The target is the TRAM domain-containing protein of Methylogaea oryzae.

Target sequence: MAQLTERPEMGTRIRVIAAGKYQGWTGYVAGPSYIPGEEAYVKVRVSKSAASGLQEIKVAWAAGLEKLEEAR

Starting antibody Fv, with its heavy chain (HC) and light chain (LC) each numbered sequentially: VH: EVQLQQSGPGLVKPSQTLSLTCAISGDSISSSSIDWNWIRQSPSRGLEWLGRTYYDSRWHNDYAVSVKSRITINPDTSKNQFSLQLNSVTPEDTAVYYCARGIELITRNGEYLVIDVWGQGTMVTVSS VL: QAVVTQPASVSGSPGQSITISCTGTSSDLGARIAVSWYQQHPGKAPKLIIYENKRRPSGISYRFSGSKSGNTASLTISGLQAEDEANYYCSSYNGGISFGGGTKVTVL

Predicted starting complex, target first:
Amino acid sequence: MAQLTERPEMGTRIRVIAAGKYQGWTGYVAGPSYIPGEEAYVKVRVSKSAASGLQEIKVAWAAGLEKLEEAR
Amino acid sequence: EVQLQQSGPGLVKPSQTLSLTCAISGDSISSSSIDWNWIRQSPSRGLEWLGRTYYDSRWHNDYAVSVKSRITINPDTSKNQFSLQLNSVTPEDTAVYYCARGIELITRNGEYLVIDVWGQGTMVTVSS
Amino acid sequence: QAVVTQPASVSGSPGQSITISCTGTSSDLGARIAVSWYQQHPGKAPKLIIYENKRRPSGISYRFSGSKSGNTASLTISGLQAEDEANYYCSSYNGGISFGGGTKVTVL
Repeated sequence: MAQLTERPEMGTRIRVIAAGKYQGWTGYVAGPSYIPGEEAYVKVRVSKSAASGLQEIKVAWAAGLEKLEEAR
Repeated sequence: EVQLQQSGPGLVKPSQTLSLTCAISGDSISSSSIDWNWIRQSPSRGLEWLGRTYYDSRWHNDYAVSVKSRITINPDTSKNQFSLQLNSVTPEDTAVYYCARGIELITRNGEYLVIDVWGQGTMVTVSS
Repeated sequence: QAVVTQPASVSGSPGQSITISCTGTSSDLGARIAVSWYQQHPGKAPKLIIYENKRRPSGISYRFSGSKSGNTASLTISGLQAEDEANYYCSSYNGGISFGGGTKVTVL
């Protein structure tokens, strides 16, 4: 549960903390948002649970994502 | 580059159904985080969002309250198009109709829809 | 449905800065509500110029800037040019899109 202070790299494990439908969903950064000139958003693949499929959404990384720590 | 090409008749009689089609090039109608919208514009009402269709595990629709009882927006994945049907039209439905691509962004405060590509517009007159 | 209010018209001379306001209630334009701005020249479709209060899409001149404070969003056009003469619409999103009534910008 770490605050992101820079744009996360592809593969970074994340949880959605943005309010709304996807809050609490987990997954990973899948690449840039592909909105021209936009650096504040990243594309992530996330799911509600291990049993559900991944969805691809564009999230504001600084305020909308938190980094998941590696398991020990 | 994404382009939206509209088609459909420009004159509709009162009480009939207004029908328009929007063909999408440069994107897929089932693209994630993308919504497909209809918006109309008239001198008396200005710009008015009518509704959207989008794919999220299944097809969803959201319609503006003002037209919810009369509107249908349908995707056609085989043609990469979506349509507008507005039933029981009156002269107050006279407007320029636009199809439009919306991008869903997840901000800290939730979902936000931004319209980034507009079709060319279709002037529809409802008159006897 | 949200109601967002704009002045009917604003004018300025070439080179000046002008500001267009967009105002609503807390539920329509409060701190959690993001605002977009669209430019529309006569006979053309609207064009996105500002989103999420202040972000500028690629290809939009830096002369256009947006801000939001309280229940008021503002679009500022600096270095006003003849081609800026158009209608400008704010919009907000809260389950659906609501548009302001539009502001006609006249370049004197």

All structures and binding outcomes here are computed predictions, not measurements.

The predicted outcome of HC R108G/HC E111T/LC Y51A is a large loss of binding. In the starting design, which serves as the template, HC Arg108 of CDR-H3 rests against target Ala63 and forms a backbone hydrogen bond with target Ala19. HC Glu111, in the same loop, hydrogen-bonds to the backbone of target Lys21, and framework residue LC Tyr51 to target Glu38. The swaps shorten all three side chains, and the model finds no reliable bound arrangement. Lost contacts are a plausible cause, but no single swap can be blamed.

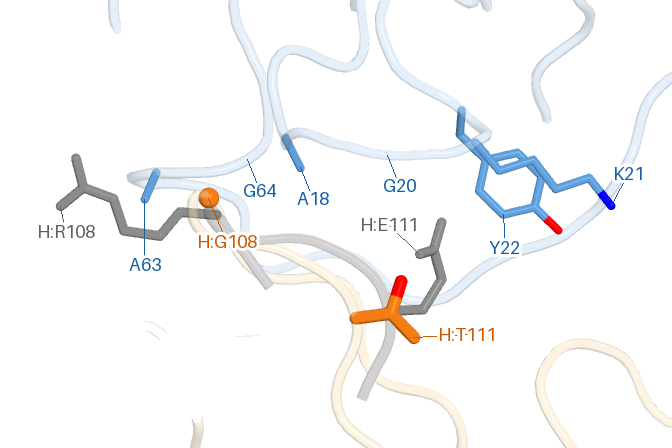
HC R108G and HC E111T near target Lys21, Tyr22 and Ala63, with old side chains in gray, new ones in orange and target residues in blue. These views use one predicted model apiece and draw its polar contacts as dashes; some don't hold up in repeat predictions, and the text doesn't count them.

Binding is next modelled for HC S32E/HC L105V/HC E111R, and the result falls far below the template. HC Ser32 of CDR-H1 normally hydrogen-bonds to target Glu56, while HC Leu105 of CDR-H3 lies against target Ile35, Tyr41 and Lys58. The variant cannot be placed on the target with confidence. Each swap has a possible cost: glutamate brings a like charge toward target Glu56, valine has less reach than leucine, and arginine puts a positive charge near target Lys21.

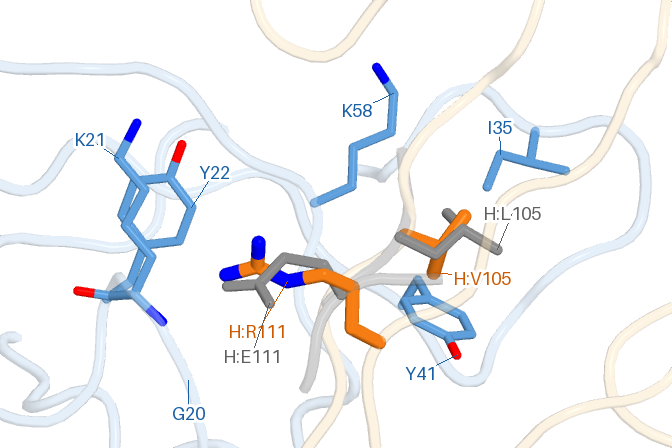
HC L105V and HC E111R, laid onto the template's pose, near target Lys21, Ile35, Tyr41 and Lys58.

As far as predicted binding goes, HC I106Y/HC T107F is strongly detrimental. HC Ile106 of CDR-H3 nestles among target Tyr22, Ile57, Lys58 and Val59, and its backbone hydrogen-bonds to those of target Lys58 and Ala60. Its neighbor HC Thr107 only grazes target Ala18, Ala19, Tyr41 and Ala60. With aromatic rings at both positions, no dependable complex emerges. The rings may be too bulky for a loop that runs this close to the target's backbone.

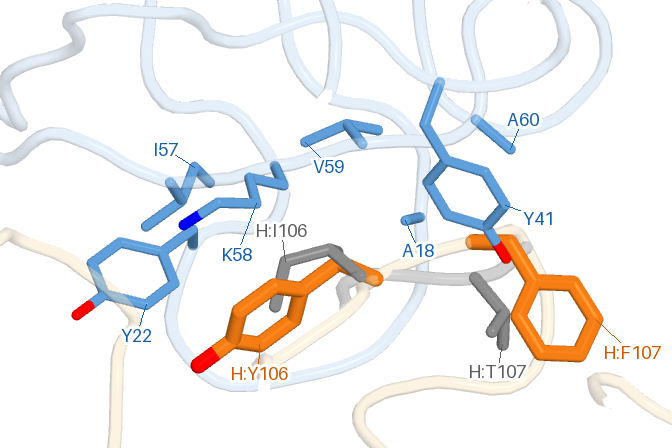
HC I106Y and HC T107F among target Ala18, Tyr22, Tyr41 and Ile57 to Ala60.

With HC S32T, modelled target engagement is comparable to that of the template. Threonine retains serine's hydroxyl group, and this CDR-H1 residue still touches and hydrogen-bonds to target Glu56. The extra methyl group appears to be tolerated without adding anything useful, so the template keeps serine.

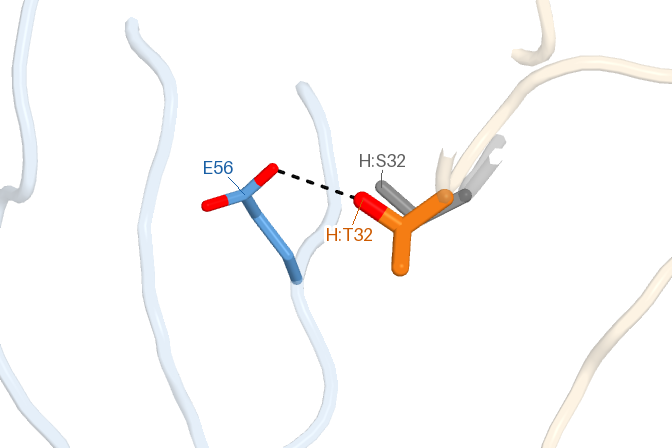
HC S32T beside target Glu56.

The computed effect of HC R108T/HC G110S on binding is strongly negative. Both positions lie in CDR-H3 near target Ala19, which HC Arg108 bonds through its backbone and HC Gly110 just brushes. The variant's position on the target is uncertain. Threonine may be too short to replace arginine against target Ala63, and serine may restrict a turn that glycine makes easily. The starting design remains the template.

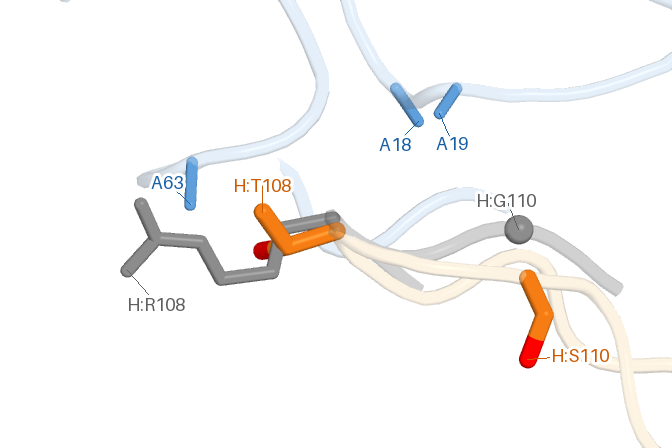
HC R108T and HC G110S near target Ala18, Ala19 and Ala63.

For HC S33R/HC L105I/LC R55Y, the prediction is that binding is sharply down. In the template, HC Ser33 of CDR-H1 hydrogen-bonds to the backbone of target Glu56, and LC Arg55 of CDR-L2 forms a salt bridge with target Glu38. The swaps replace the small hydroxyl with a long cation, remove the salt bridge's positive partner, and shift the branch point of the side chain facing target Ile35 and Tyr41. The model settles on no convincing complex, leaving their separate effects unknown.

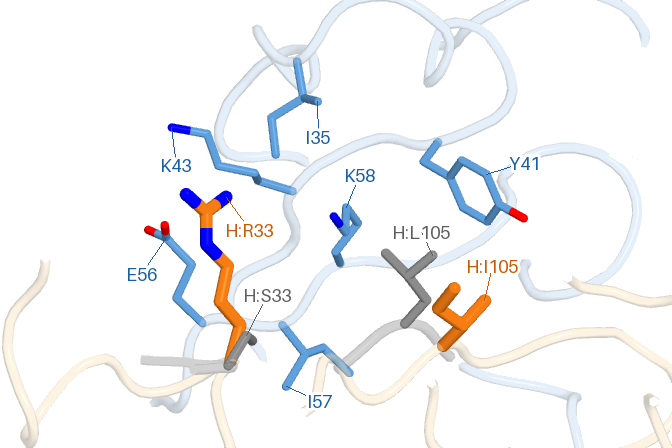
HC S33R and HC L105I near target Ile35, Tyr41, Glu56 and Lys58.

The predicted outcome of HC D56N is a gain in binding. In CDR-H2, HC Asp56 forms a salt bridge with target Lys21 and a hydrogen bond with target Gln55. Asparagine keeps the hydrogen bond but gives up the salt bridge, and elsewhere LC Glu52 stops packing against target Tyr41. These contacts do not explain the gain. One possibility is that a neutral amide is less costly to shield from water than a carboxylate. This variant becomes the template.

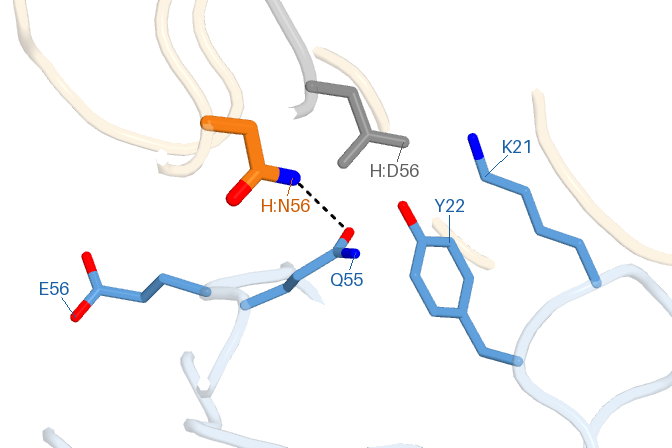
HC D56N near target Lys21 and Gln55.

When binding is modelled for HC S33N/HC T107Q/LC R32I, the result is a large loss relative to the new template. There, HC Ser33 lies against target Lys58 and hydrogen-bonds to the backbone of target Glu56 and Lys58. HC Thr107 makes only glancing contact, and LC Arg32 of CDR-L1 has no consistent partner on the target. The variant yields no trustworthy bound structure. The larger amides may crowd the interface, although an indirect effect of the LC swap cannot be excluded.

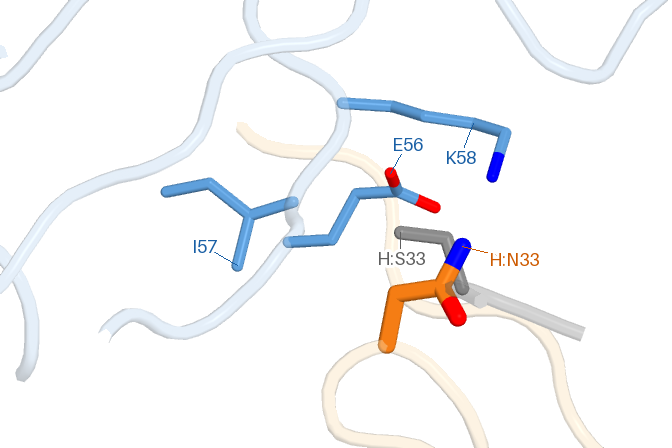
HC S33N alongside target Glu56, Ile57 and Lys58.

In terms of predicted binding, HC I106V/HC T107G/HC R108K is highly beneficial. HC Val106 no longer packs against target Lys58, but it keeps isoleucine's contacts with target Tyr22, Ile57 and Val59 and the backbone bonds to target Lys58 and Ala60. HC Gly107, like threonine, only skims the surface. HC Lys108 preserves arginine's contacts with target Ala19 and Ala63.

New interactions appear farther along CDR-H3, where HC Glu111 now leans on target Tyr22 and HC Tyr112 hydrogen-bonds to target Tyr41. This suggests that a slimmer, more flexible loop seats better, though the credit belongs to the swaps as a group. All three enter the template.

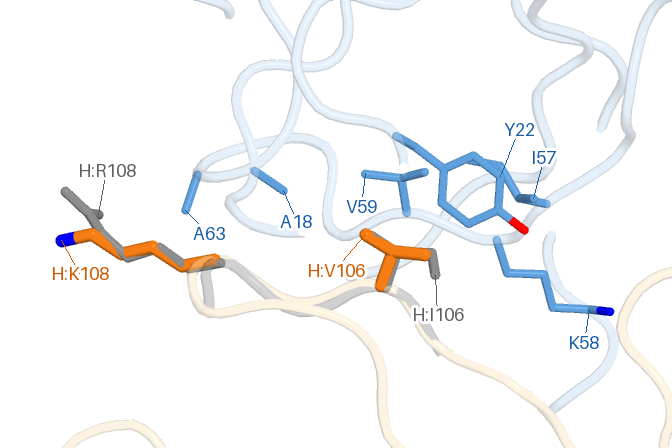
HC I106V and HC R108K near target Tyr22, Ile57, Val59 and Ala63.

With HC S33V/HC G107V, computed target engagement is greatly reduced from that of the template. HC Val33 touches target Glu56, Ile57 and Lys58 but has no hydroxyl to bond to the backbone of target Glu56. HC Val107 presses on target Tyr41, and the hydrogen bond from HC Tyr112 to that residue disappears. The added nonpolar contact apparently fails to make up for the lost hydrogen bonds, and bulk at HC 107 may disturb the loop's fit.

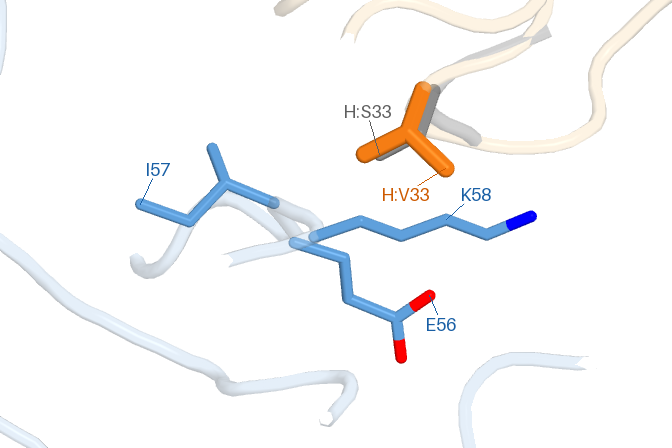
HC S33V alongside target Glu56, Ile57 and Lys58.

The predicted effect of HC L105Y/LC Y51H/LC S58D on binding is strongly negative. HC Tyr105 retains contact with target Tyr41 and Lys58 but loses target Ile35. LC His51 still hydrogen-bonds to target Glu38, and in CDR-L2, LC Asp58 touches target Gly37 as well as serine's partner, target Pro36. These modest changes do not clearly account for so large a drop. A flat ring may fit less well than leucine, or aspartate may be unwelcome on the loop bearing target Glu38.

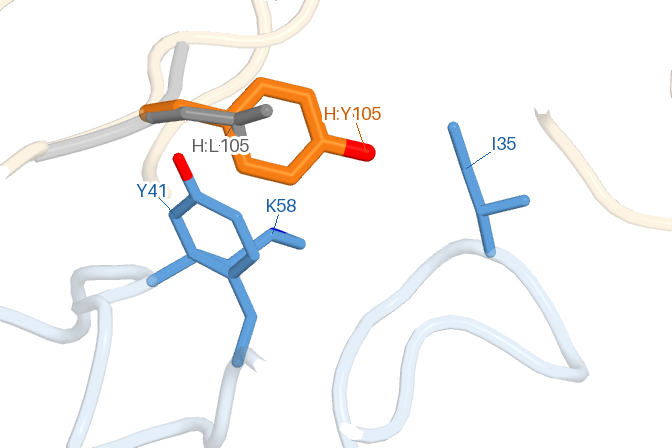
HC L105Y near target Ile35, Tyr41 and Lys58.

The call for HC L105K/HC Y112L/LC S58I is that modelled binding is far down. Lysine brings a positive charge to the largely nonpolar site that leucine occupies, next to target Lys58. HC Leu112 cannot hydrogen-bond to target Tyr41, and isoleucine is bulkier than the serine resting on target Pro36. No bound arrangement is predicted with confidence, so these remain possible explanations only.

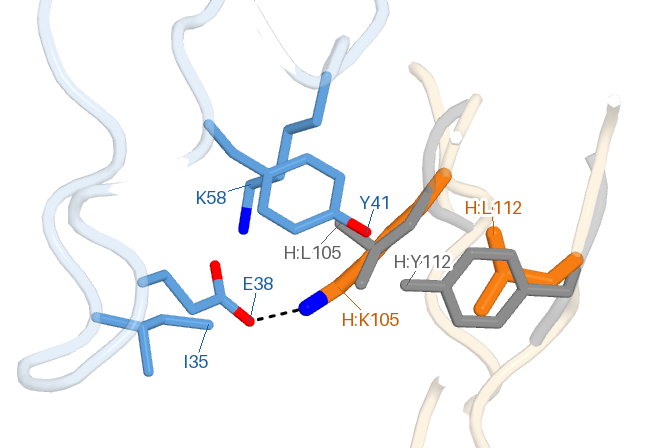
HC L105K and HC Y112L near target Ile35, Glu38, Tyr41 and Lys58.

The computed outcome of HC G110K/HC Y112F/LC Y51D is a large loss of binding. The template's HC Gly110 forms a backbone hydrogen bond with target Ala19, whereas lysine merely brushes target Ala19 and Gly20. HC Lys108 also loses its backbone bond to target Ala19, and HC Glu111 its packing against target Tyr22, suggesting that the loop has shifted. HC Phe112 makes only faint contact with target Tyr41. LC Asp51 has no stable target contact, as might be expected when a short acid replaces the tyrosine bonded to target Glu38.

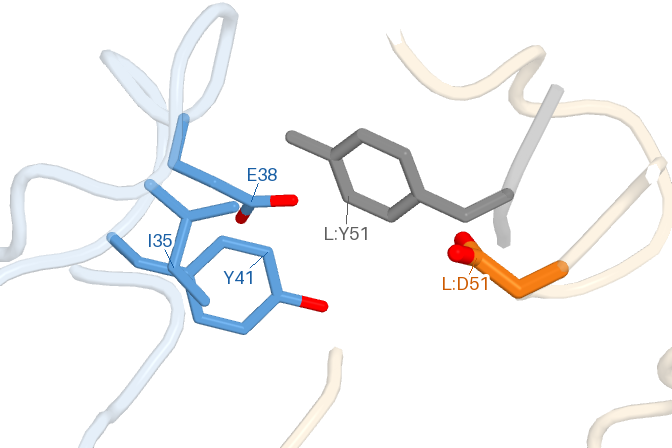
LC Y51D near target Ile35, Glu38 and Tyr41.

Binding is then predicted for HC G107V/HC E111G, and it falls well short of the template, by a large margin. Valine again adds bulk where glycine skims the target. Removing the side chain of HC Glu111 takes away the group that reaches the backbone of target Lys21 and the ring of target Tyr22. The model cannot place this variant reliably, and either swap could be responsible.

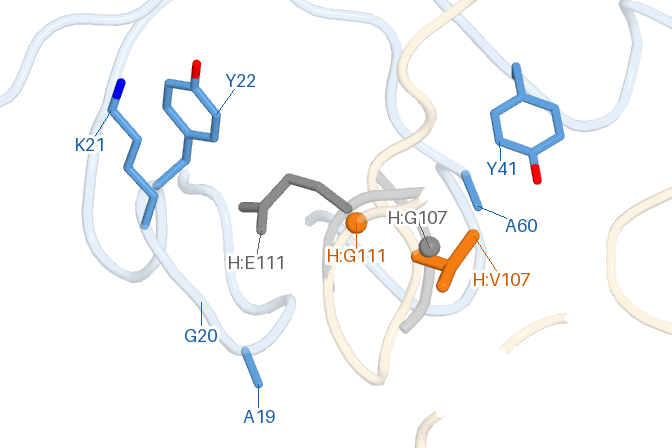
HC G107V and HC E111G near target Lys21, Tyr22, Tyr41 and Ala60.

As far as predicted binding goes, HC N109Y/HC Y112F is beneficial. In CDR-H3, HC Tyr109 only grazes target Ala19, as asparagine does. HC Phe112 trades tyrosine's hydrogen bond for packing against target Tyr41. Contact between the rings may supply the gain, but a contribution from HC Tyr109 cannot be ruled out. Since HC Y112F also occurs in an earlier variant that fares badly, that loss probably owes more to the accompanying swaps. Both swaps are carried forward.

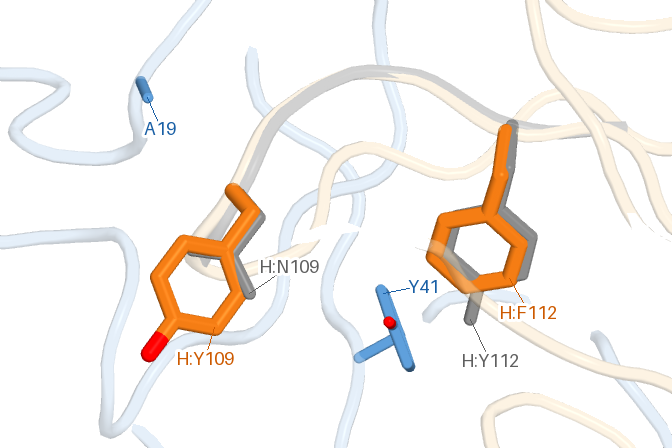
HC N109Y and HC Y112F near target Ala19 and Tyr41.

This last variant is the best overall. It carries HC D56N/I106V/T107G/R108K/N109Y/Y112F and is predicted to bind far better than the starting design, with a confidently modelled interface.

Final sequence: VH: EVQLQQSGPGLVKPSQTLSLTCAISGDSISSSSIDWNWIRQSPSRGLEWLGRTYYNSRWHNDYAVSVKSRITINPDTSKNQFSLQLNSVTPEDTAVYYCARGIELVGKYGEFLVIDVWGQGTMVTVSS VL: QAVVTQPASVSGSPGQSITISCTGTSSDLGARIAVSWYQQHPGKAPKLIIYENKRRPSGISYRFSGSKSGNTASLTISGLQAEDEANYYCSSYNGGISFGGGTKVTVL

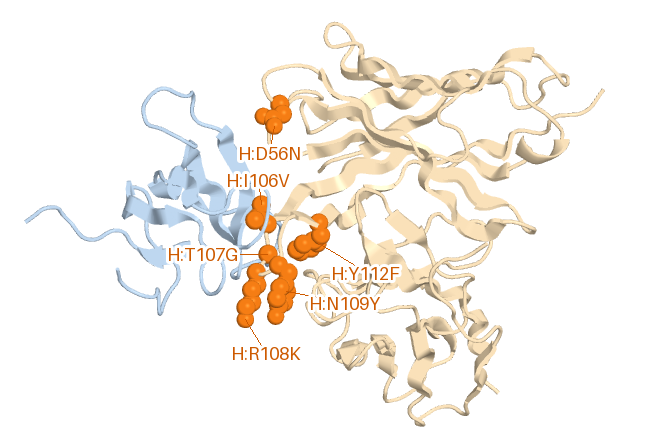
The whole final complex, with the target in pale blue, the binder in pale orange and side chains that differ from the start as orange spheres.

For this target, the predictions favor an interface centered on a close-fitting CDR-H3. HC Ile103 and Leu105 cover target Ile35, and the leucine and HC Phe112 meet target Tyr41. A compact aliphatic residue at HC 106 fills the site by target Tyr22, Ile57 and Val59 while its backbone pairs with the target strand. The favored loop has glycine at HC 107 and 110, a long side chain such as lysine at HC 108 against target Ala63, and glutamate at HC 111 reaching target Lys21 and Tyr22.

Around this core, the predictions favor small hydroxyl side chains at HC 32 and 33 for target Glu56, and a neutral amide at HC 56 for target Gln55. LC Tyr51 and Glu52 supply hydrogen bonds to target Glu38 and Tyr41, respectively, and LC Ser58 rests on target Pro36. They disfavor added bulk at HC 106, 107 and 110, short side chains at HC 108 and 111, and replacement of HC Ser33, HC Leu105 or LC Tyr51. Because these warnings come from combined swaps, they are less certain for any one position than for the combinations tried.